Student: The target is profilin from Neobatrachia: MSWNDYINNFVDGTVCTDAVILSLSPPHGVWAGHSSGNLCSVTAQEITPLISKDRNQLFINGIVLGGVKCSVLRDLWNEDSQQCLDARTKSSDGGTTFNIHMVRTNQAIVILKGGNGIHGGQLSQKCFDTIKYLRGVGY

The starting antibody Fv, numbered sequentially along each chain: VH: EVKLDETGGGLVQPGRPMKLSCVASGFTFSKYQMNWVRQSPEKGLEWVAQIFTYGGKDETYYSDSVKGRFTISRDDSKSSVYLQMNNLRAEDMGIYYCTSGGPALQYWGQGTLVTVSA VL: DVVMTQTPLSLPVSLGDQASISCRSSQSLSMKYGLNALHWYLQKPGQSPKLLIYKVSERASGVPDRFSGSGSGTDFTLKISRVEAEDLGVYFCSQRLYYPQTFGGGTKLEIK

Predicted complex (target, then binder):
């Protein structure tokens, strides 16, 4: 199974509309992403604050993913059993916003974007078995 | 400095149980997966069992040769991993290593010998 | 299960010789973007195995540069440019990309 196969399994157009898998270590290279989404355009500069020790700045400043500004809703990045972060896209004009679920392993970060009305728990379920497998094999 | 220290090996009759323990130090134990790997002259190095925490639960995996007979467990408060071995067979004989790491098994204990003989 | 086949089983050498050990896997261990899942261990007499090289070519901490790893897909090689007495022991390749994790049968490096 390739990294692109994981992306294709995640993105169904309803629960999950965009996804990316990238390296946890600098320079945070993208391993695979949904080609018509924006998450595959995520940059090292955008990821660097996510992995910083100063977690309060994430809530104050938000994060940017593939050029899209997001508010951080919940930060479990340093919680051993979860190692995840939930965010929501911002809208400058009152348009629809979407939930983001981010989860790390030893080697990777997986980011999923939800469709309209989709919450983080549904996104977490979408990648649950994949993250379990990667952690078990040390990735 | 990371240390893994196995204890509990010895002589056991076929069909009998034995419990191995491994105490870890030098890293944040709760963040690491733990494995048991055994070594025998006949089969060489053979992975036995794994435990890691995921989704608030301990996930466990076993080689087919030990499924249903062996149980791996951990106690994070004691930085310890255990292997309960039931119904031991001659083919279970060997040196049992406690191991951990990422993509590769970077950390190995000194091993504890399990001898299965009538 | 992924079968790991090492050759030779025994490799007699003189000190200072170059040594080469082969490992073949029954399935590809290469992943896109350089995620190579083949590792090498050295077990010296009376000791537990120690990680020597990980992810095909990355030397573990403290491993001298006379050790090098190469390969991709299903074919991998460990080379020692100039064998020293401390290099003697049994070399194992392994993979943990697929369950169950598996090891090669070992290659004993020994003096002629």

Every structure and binding effect discussed here is computed, not measured.

What does light-chain p.Arg96Val do?

Tutor: It is predicted to bind far worse. In CDR-L3, Arg96 hydrogen-bonds to the backbone of target Gly136 and rests against Val137. Valine yields no reliable complex, presumably lacking the reach and the hydrogen-bond donors.

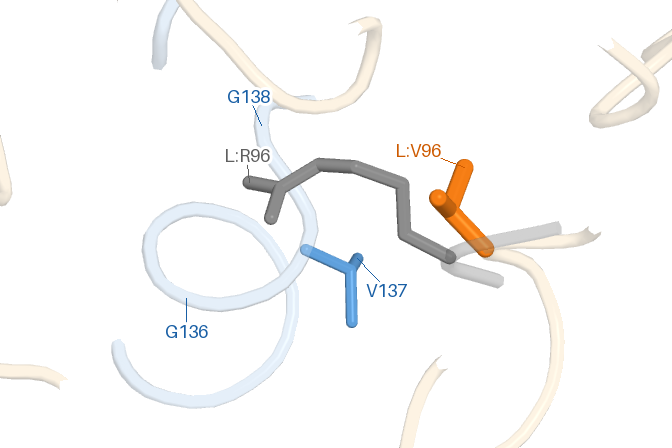
Light-chain p.Arg96Val on the earlier pose near Gly136 and Val137, with the old side chain gray, the new orange and target residues blue. Each close-up shows one of several predicted models, with close polar atoms joined by dashes; the discussion ignores those that don't recur across predictions.

Student: And heavy-chain p.Gly102Gln, in CDR-H3?

Tutor: The prediction is about level, so the baseline stays. Glycine grazes target Asn106, Val137 and Gly138. Glutamine lies against Asn106 and Gly138 and hydrogen-bonds to the former, without evident benefit.

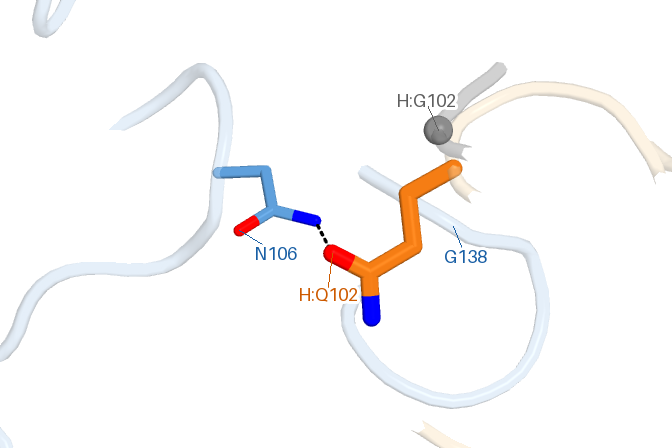
Heavy-chain p.Gly102Gln with target Asn106 and Gly138.

Student: What about heavy-chain p.Tyr54Asn?

Tutor: The calculation strongly disfavors it. This CDR-H2 tyrosine covers target Phe128, Ile131, Lys132 and Arg135 along a helix and hydrogen-bonds to the Phe128 backbone. Asparagine, probably too small to span that surface, leaves the binding mode uncertain.

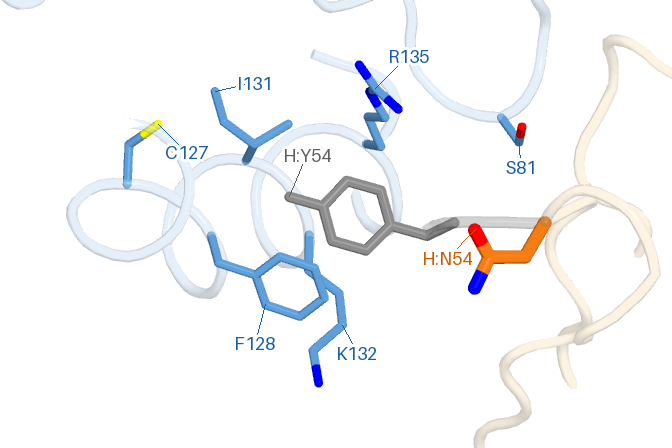
Heavy-chain p.Tyr54Asn on the earlier pose near target Phe128, Ile131, Lys132 and Arg135.

Student: How does heavy-chain p.Ser30Tyr fare?

Tutor: It is predicted to be harmless, but no advance, and is not kept. Serine in CDR-H1 only brushes target Asp80, whereas tyrosine packs and hydrogen-bonds there. Heavy-chain Lys31 loses its own packing on Asp80, so this may be just a trade.

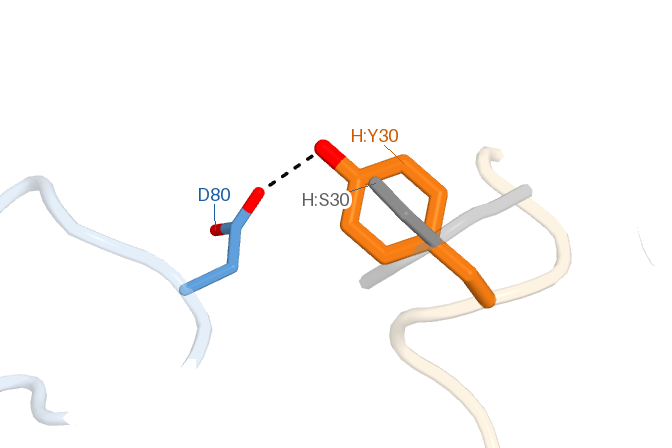
Heavy-chain p.Ser30Tyr with target Asp80.

Student: What happens with light-chain p.Ala37Tyr?

Tutor: It is much less likely to bind, by the model. Alanine in CDR-L1 sits at the edge of target Tyr139. With tyrosine no dependable arrangement emerges, perhaps because the ring has no room.

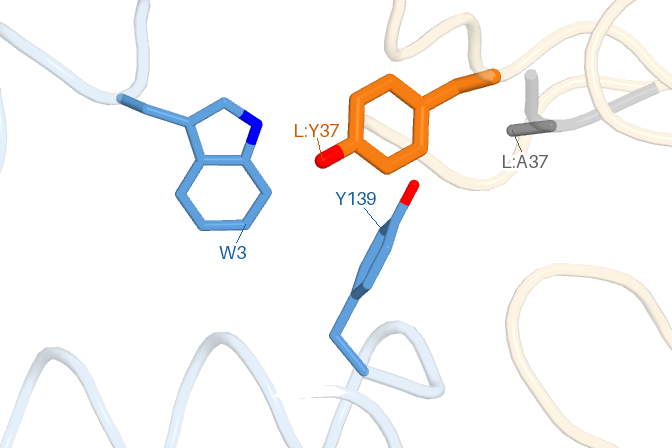
Light-chain p.Ala37Tyr with target Trp3 and Tyr139.

Student: Suppose heavy-chain p.Phe52His joins light-chain p.Leu35Met, p.Lys55Arg and p.Leu97Gln?

Tutor: That candidate comes out far behind in the prediction, with no trustworthy placement. In the baseline, Phe52 lies on target Lys132, Arg135 and Gly136, and Leu35 on target Trp3, Trp31 and Tyr139. Lys55 skims target Gln107, and Leu97's backbone bonds to target Tyr133. Disturbed hydrophobic packing is plausible, but no single mutation can be blamed.

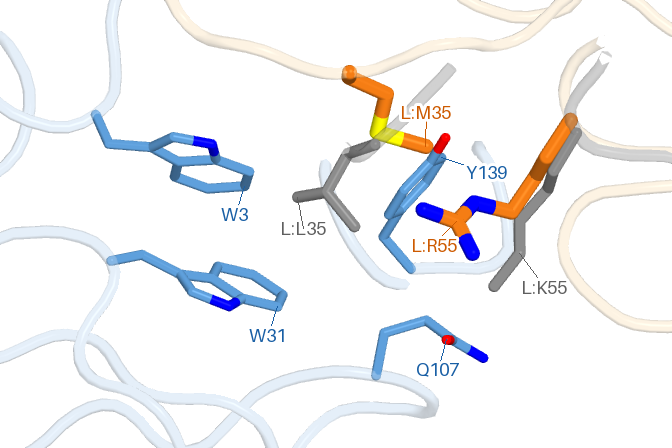
Light-chain p.Leu35Met and p.Lys55Arg on the earlier pose near target Trp3, Trp31, Gln107 and Tyr139.

Student: And heavy-chain p.Phe52Ser, p.Tyr54Phe and p.Gly56Ser with light-chain p.Leu35His?

Tutor: Predicted binding is far worse, and the complex is undefined. Position 52 loses its ring, 54 its hydroxyl and 35 its purely nonpolar side chain, while Gly56 had hardly met target Ser81. Their separate effects are unknown.

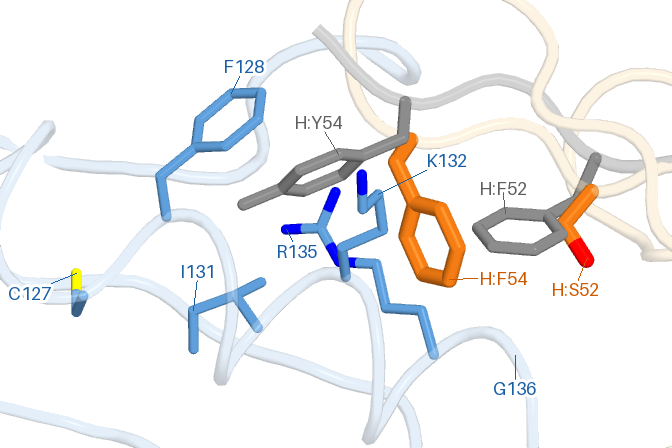
Heavy-chain p.Tyr54Phe and p.Phe52Ser on the earlier pose near target Phe128, Lys132 and Arg135.

Student: What of heavy-chain p.Phe52Leu and p.Tyr54Phe with light-chain p.Lys32Arg and p.Arg96Ser?

Tutor: The set is predicted to be very harmful, giving no credible complex. Lys32 only grazed target Trp3, but the others all gripped the helix ending in Gly136 and Val137. Losing Arg96 might suffice, given the valine result.

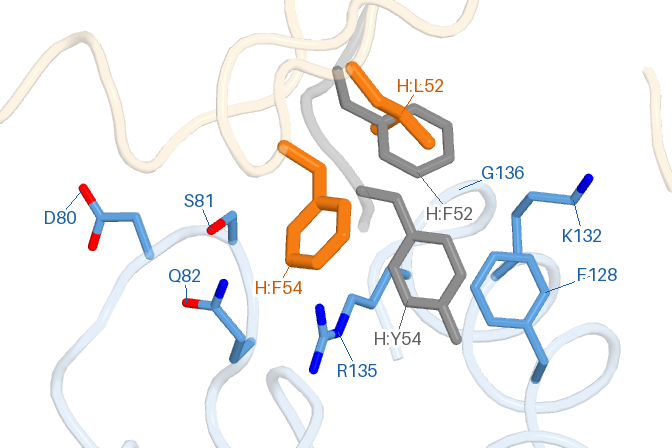
Heavy-chain p.Tyr54Phe and p.Phe52Leu on the earlier pose near target Phe128, Lys132 and Gly136.

Student: How about light-chain p.Tyr99Arg?

Tutor: It comes out behind in the prediction. The CDR-L3 tyrosine lies across target Tyr133, Gly136 and Val137, bonding to the Gly136 backbone. Arginine scarcely reaches them, and heavy-chain Gln33 loses its Gly136 bond too. A flat ring seems to suit this patch better than a flexible, charged chain.

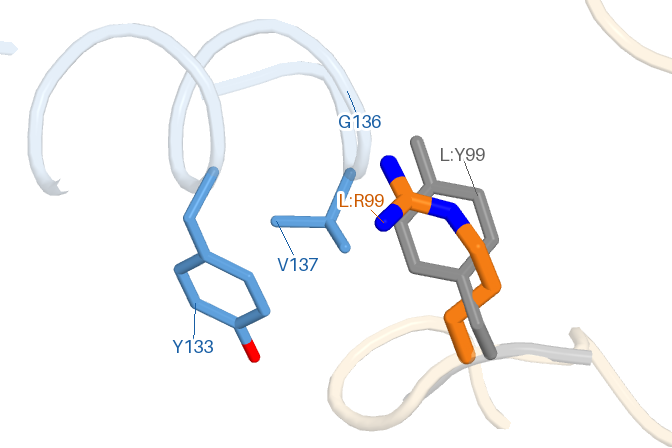
Light-chain p.Tyr99Arg with target Tyr133, Gly136 and Val137.

Student: What does the model make of light-chain p.Arg96Tyr?

Tutor: It is strongly disfavored, with no settled binding mode. Bulk alone apparently cannot replace arginine's contacts with target Gly136 and Val137. Its positive charge may matter, since a helix's carboxyl end offers exposed backbone oxygens.

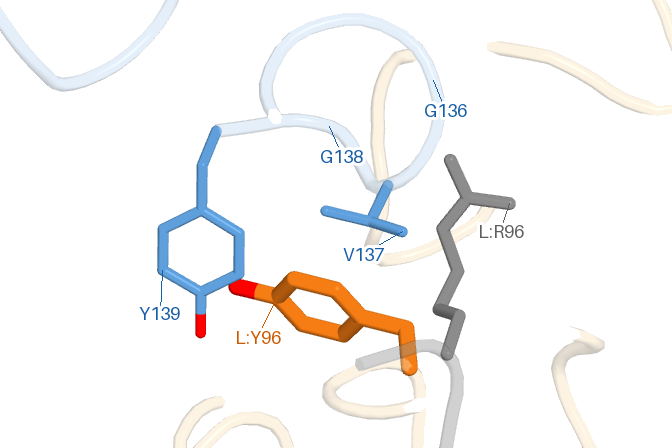
Light-chain p.Arg96Tyr on the earlier pose near target Gly136 and Val137.

Student: And light-chain p.Gln101Phe?

Tutor: This candidate is predicted to bind better and becomes the baseline. The CDR-L3 glutamine had no consistent target contact, whereas phenylalanine packs against target Val137. That nonpolar pairing may outweigh the losses: light-chain Tyr99 gives up its Gly136 bond and Val137 packing, and light-chain Leu35 leaves target Trp31.

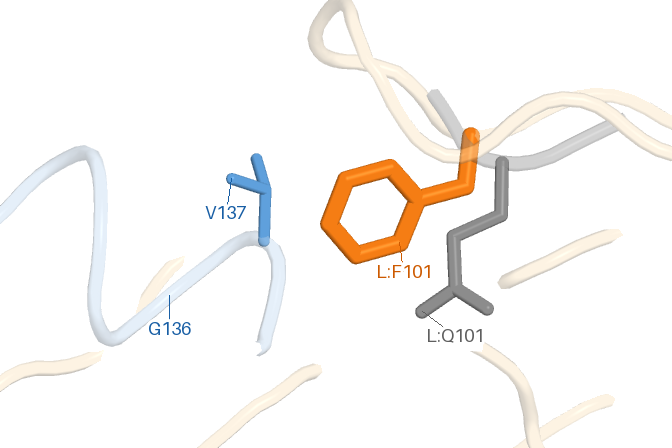
Light-chain p.Gln101Phe with target Gly136 and Val137.

Student: What does heavy-chain p.Gly55Lys change?

Tutor: Predicted binding is essentially unchanged, and glycine stays. The backbone bond to target Ser81 survives, while lysine adds hydrogen bonds to target Gln82 and Ser124 and leans on Phe128. Such polar bonds may merely replace those with water.

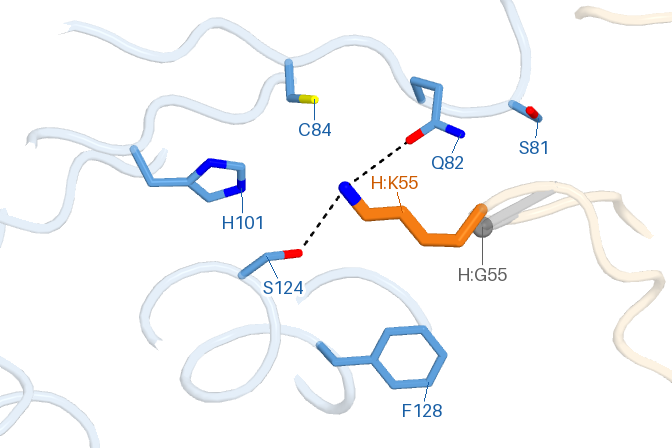
Heavy-chain p.Gly55Lys with target Ser81, Gln82, Ser124 and Phe128.

Student: What about heavy-chain p.Gln33Asn and p.Thr53Phe with light-chain p.Met31Asp and p.Tyr33Leu?

Tutor: The calculation favors them, and all enter the baseline. In the light chain, Tyr33 lay on target Trp3 and Trp31. Leu33 instead nestles among target Trp3, Tyr6, Tyr133, Leu134 and Tyr139, its backbone bonding to Trp3. Asp31 largely gives up methionine's packing on target Ser2 and Trp3.

In the heavy chain, Asn33 keeps the backbone bond to target Arg135 but not Gly136, and Phe53 touches target Ser81 as threonine did. Leucine's fit in the aromatic cluster is an attractive explanation, but it is not isolated.

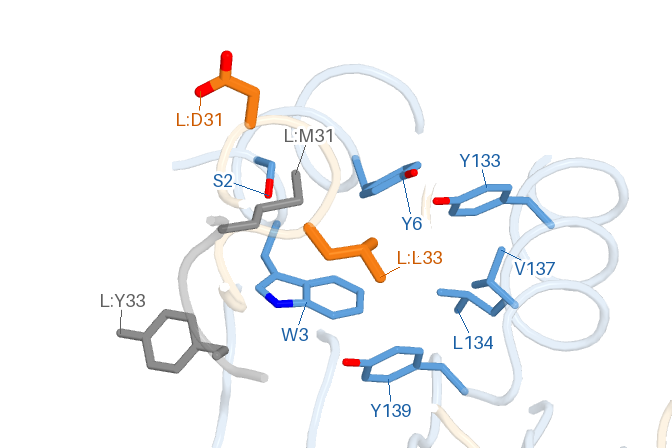
Light-chain p.Tyr33Leu and p.Met31Asp, with the old binder overlaid on the new pose, near target Ser2, Trp3, Tyr6, Tyr133 and Tyr139.

Student: How does light-chain p.Leu97Ile do?

Tutor: It comes out ahead in the prediction and is carried forward. Either residue bonds to target Tyr133 through its backbone, so direct contacts do not explain the gain. Elsewhere, light-chain Tyr99 now packs on target Gly136 and heavy-chain Phe53 on Asp80, while light-chain Leu33 leaves target Leu134. Isoleucine's branching may subtly reposition CDR-L3.

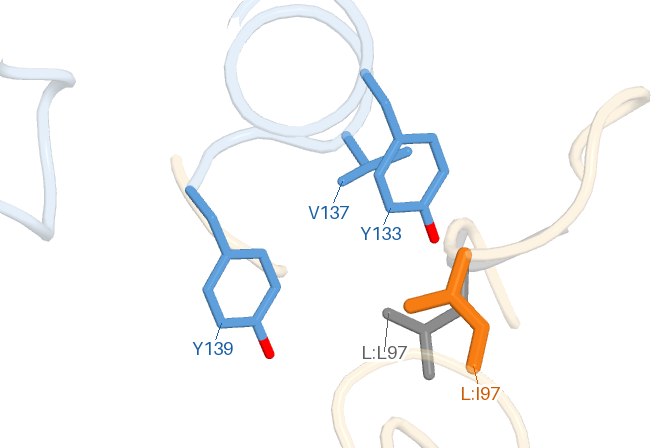
Light-chain p.Leu97Ile with target Tyr133, Val137 and Tyr139.

Student: And heavy-chain p.Phe52Leu by itself?

Tutor: By the model, it is far less likely to bind. Phenylalanine spreads over target Lys132, Arg135 and Gly136, but leucine only skims Gly136, and a salt bridge from heavy-chain Lys31 to target Asp80 does not compensate. Glycine leaves the helix surface open, which probably suits a broad ring.

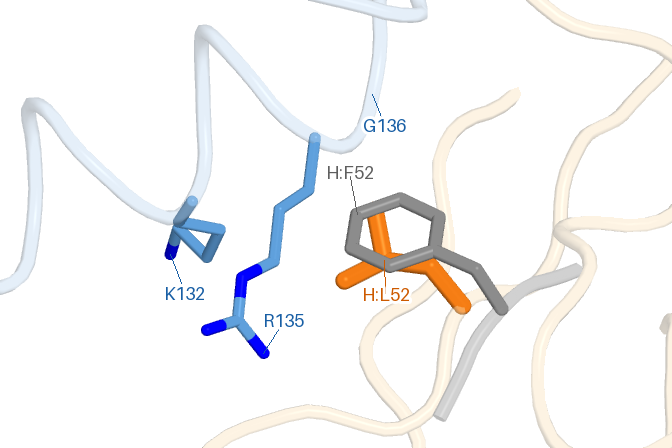
Heavy-chain p.Phe52Leu with target Lys132, Arg135 and Gly136.

Student: What does heavy-chain p.Gly102Gln do on this baseline?

Tutor: Here it is predicted to bind worse. Where glycine brushed target Val137 and Gly138, glutamine presses on Asn106 and Gly138, without its earlier hydrogen bond. Heavy-chain Lys31 loses its backbone bond to Asn106, and heavy-chain Ser30 and Phe53 slip off target Asp80, though contacts form elsewhere. The same mutation's effect appears to depend on its surroundings.

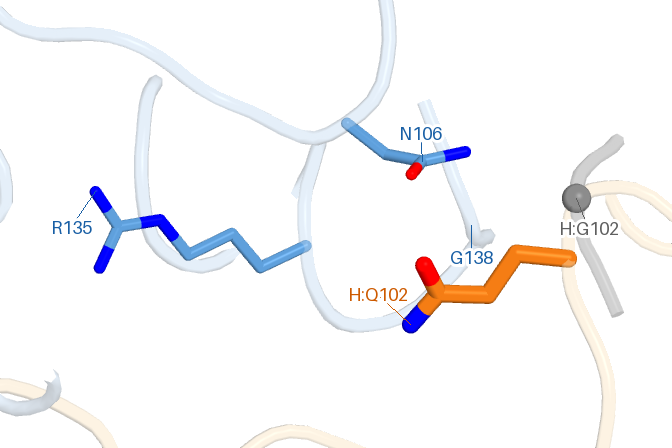
Heavy-chain p.Gly102Gln with target Asn106, Arg135 and Gly138.

Student: And heavy-chain p.Asn33Ala, p.Tyr54Asp, p.Gly55Phe and p.Gly102Tyr together?

Tutor: They are heavily disfavored by the calculation, which finds no convincing complex. The candidate removes Asn33's bond to target Arg135 and Tyr54's ring from the helix, while adding bulk near target Ser81 and Gly138. Losing Tyr54 could be enough, as asparagine there suggests.

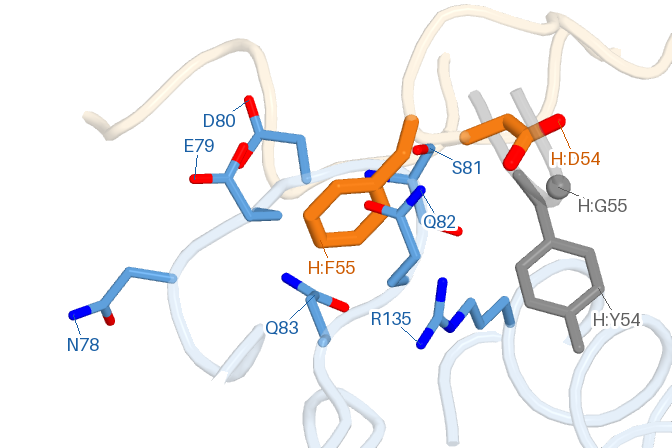
Heavy-chain p.Tyr54Asp and p.Gly55Phe on the earlier pose near target Asp80, Ser81 and Arg135.

Student: Which candidate is best overall?

Tutor: The baseline reached with light-chain p.Leu97Ile, which also carries light-chain p.Met31Asp, p.Tyr33Leu and p.Gln101Phe and heavy-chain p.Gln33Asn and p.Thr53Phe. It is predicted to bind far better than the start, with a confidently modelled interface.

Its sequence is: VH: EVKLDETGGGLVQPGRPMKLSCVASGFTFSKYNMNWVRQSPEKGLEWVAQIFFYGGKDETYYSDSVKGRFTISRDDSKSSVYLQMNNLRAEDMGIYYCTSGGPALQYWGQGTLVTVSA VL: DVVMTQTPLSLPVSLGDQASISCRSSQSLSDKLGLNALHWYLQKPGQSPKLLIYKVSERASGVPDRFSGSGSGTDFTLKISRVEAEDLGVYFCSQRIYYPFTFGGGTKLEIK

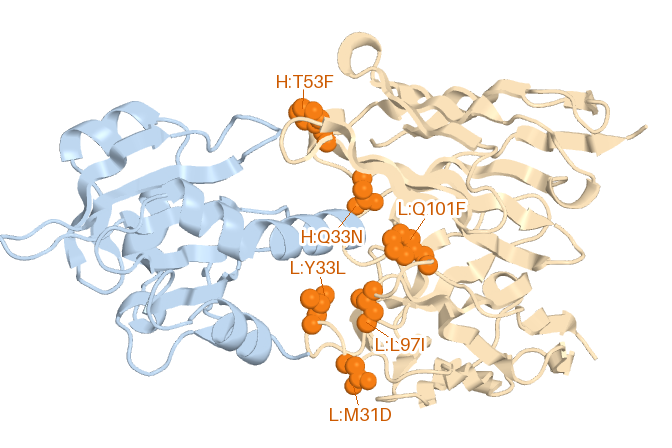
The final complex, with the target pale blue, the binder pale orange and side chains differing from the start as orange spheres.

Student: So what does this target want from a binder?

Tutor: The predictions favor a close grip on its helix from Phe128 to Val137. That means aromatic rings at heavy-chain 52 and 54 and light-chain 99, with light-chain Arg96 and the amides of heavy-chain Asn33 and Gln50 bonding to the target backbone at Arg135 and Gly136. They also favor phenylalanine at light-chain 101 and isoleucine at light-chain 97. Light-chain Leu33 and Leu35 supply nonpolar packing around target Trp3 and Tyr139, though neither is tested alone.

Extra hydrogen bonds from heavy-chain 30 or 55 bring no predicted gain. The calculations argue against trading away those helix-facing rings, replacing light-chain Arg96, or putting tyrosine at light-chain 37 or glutamine at heavy-chain 102.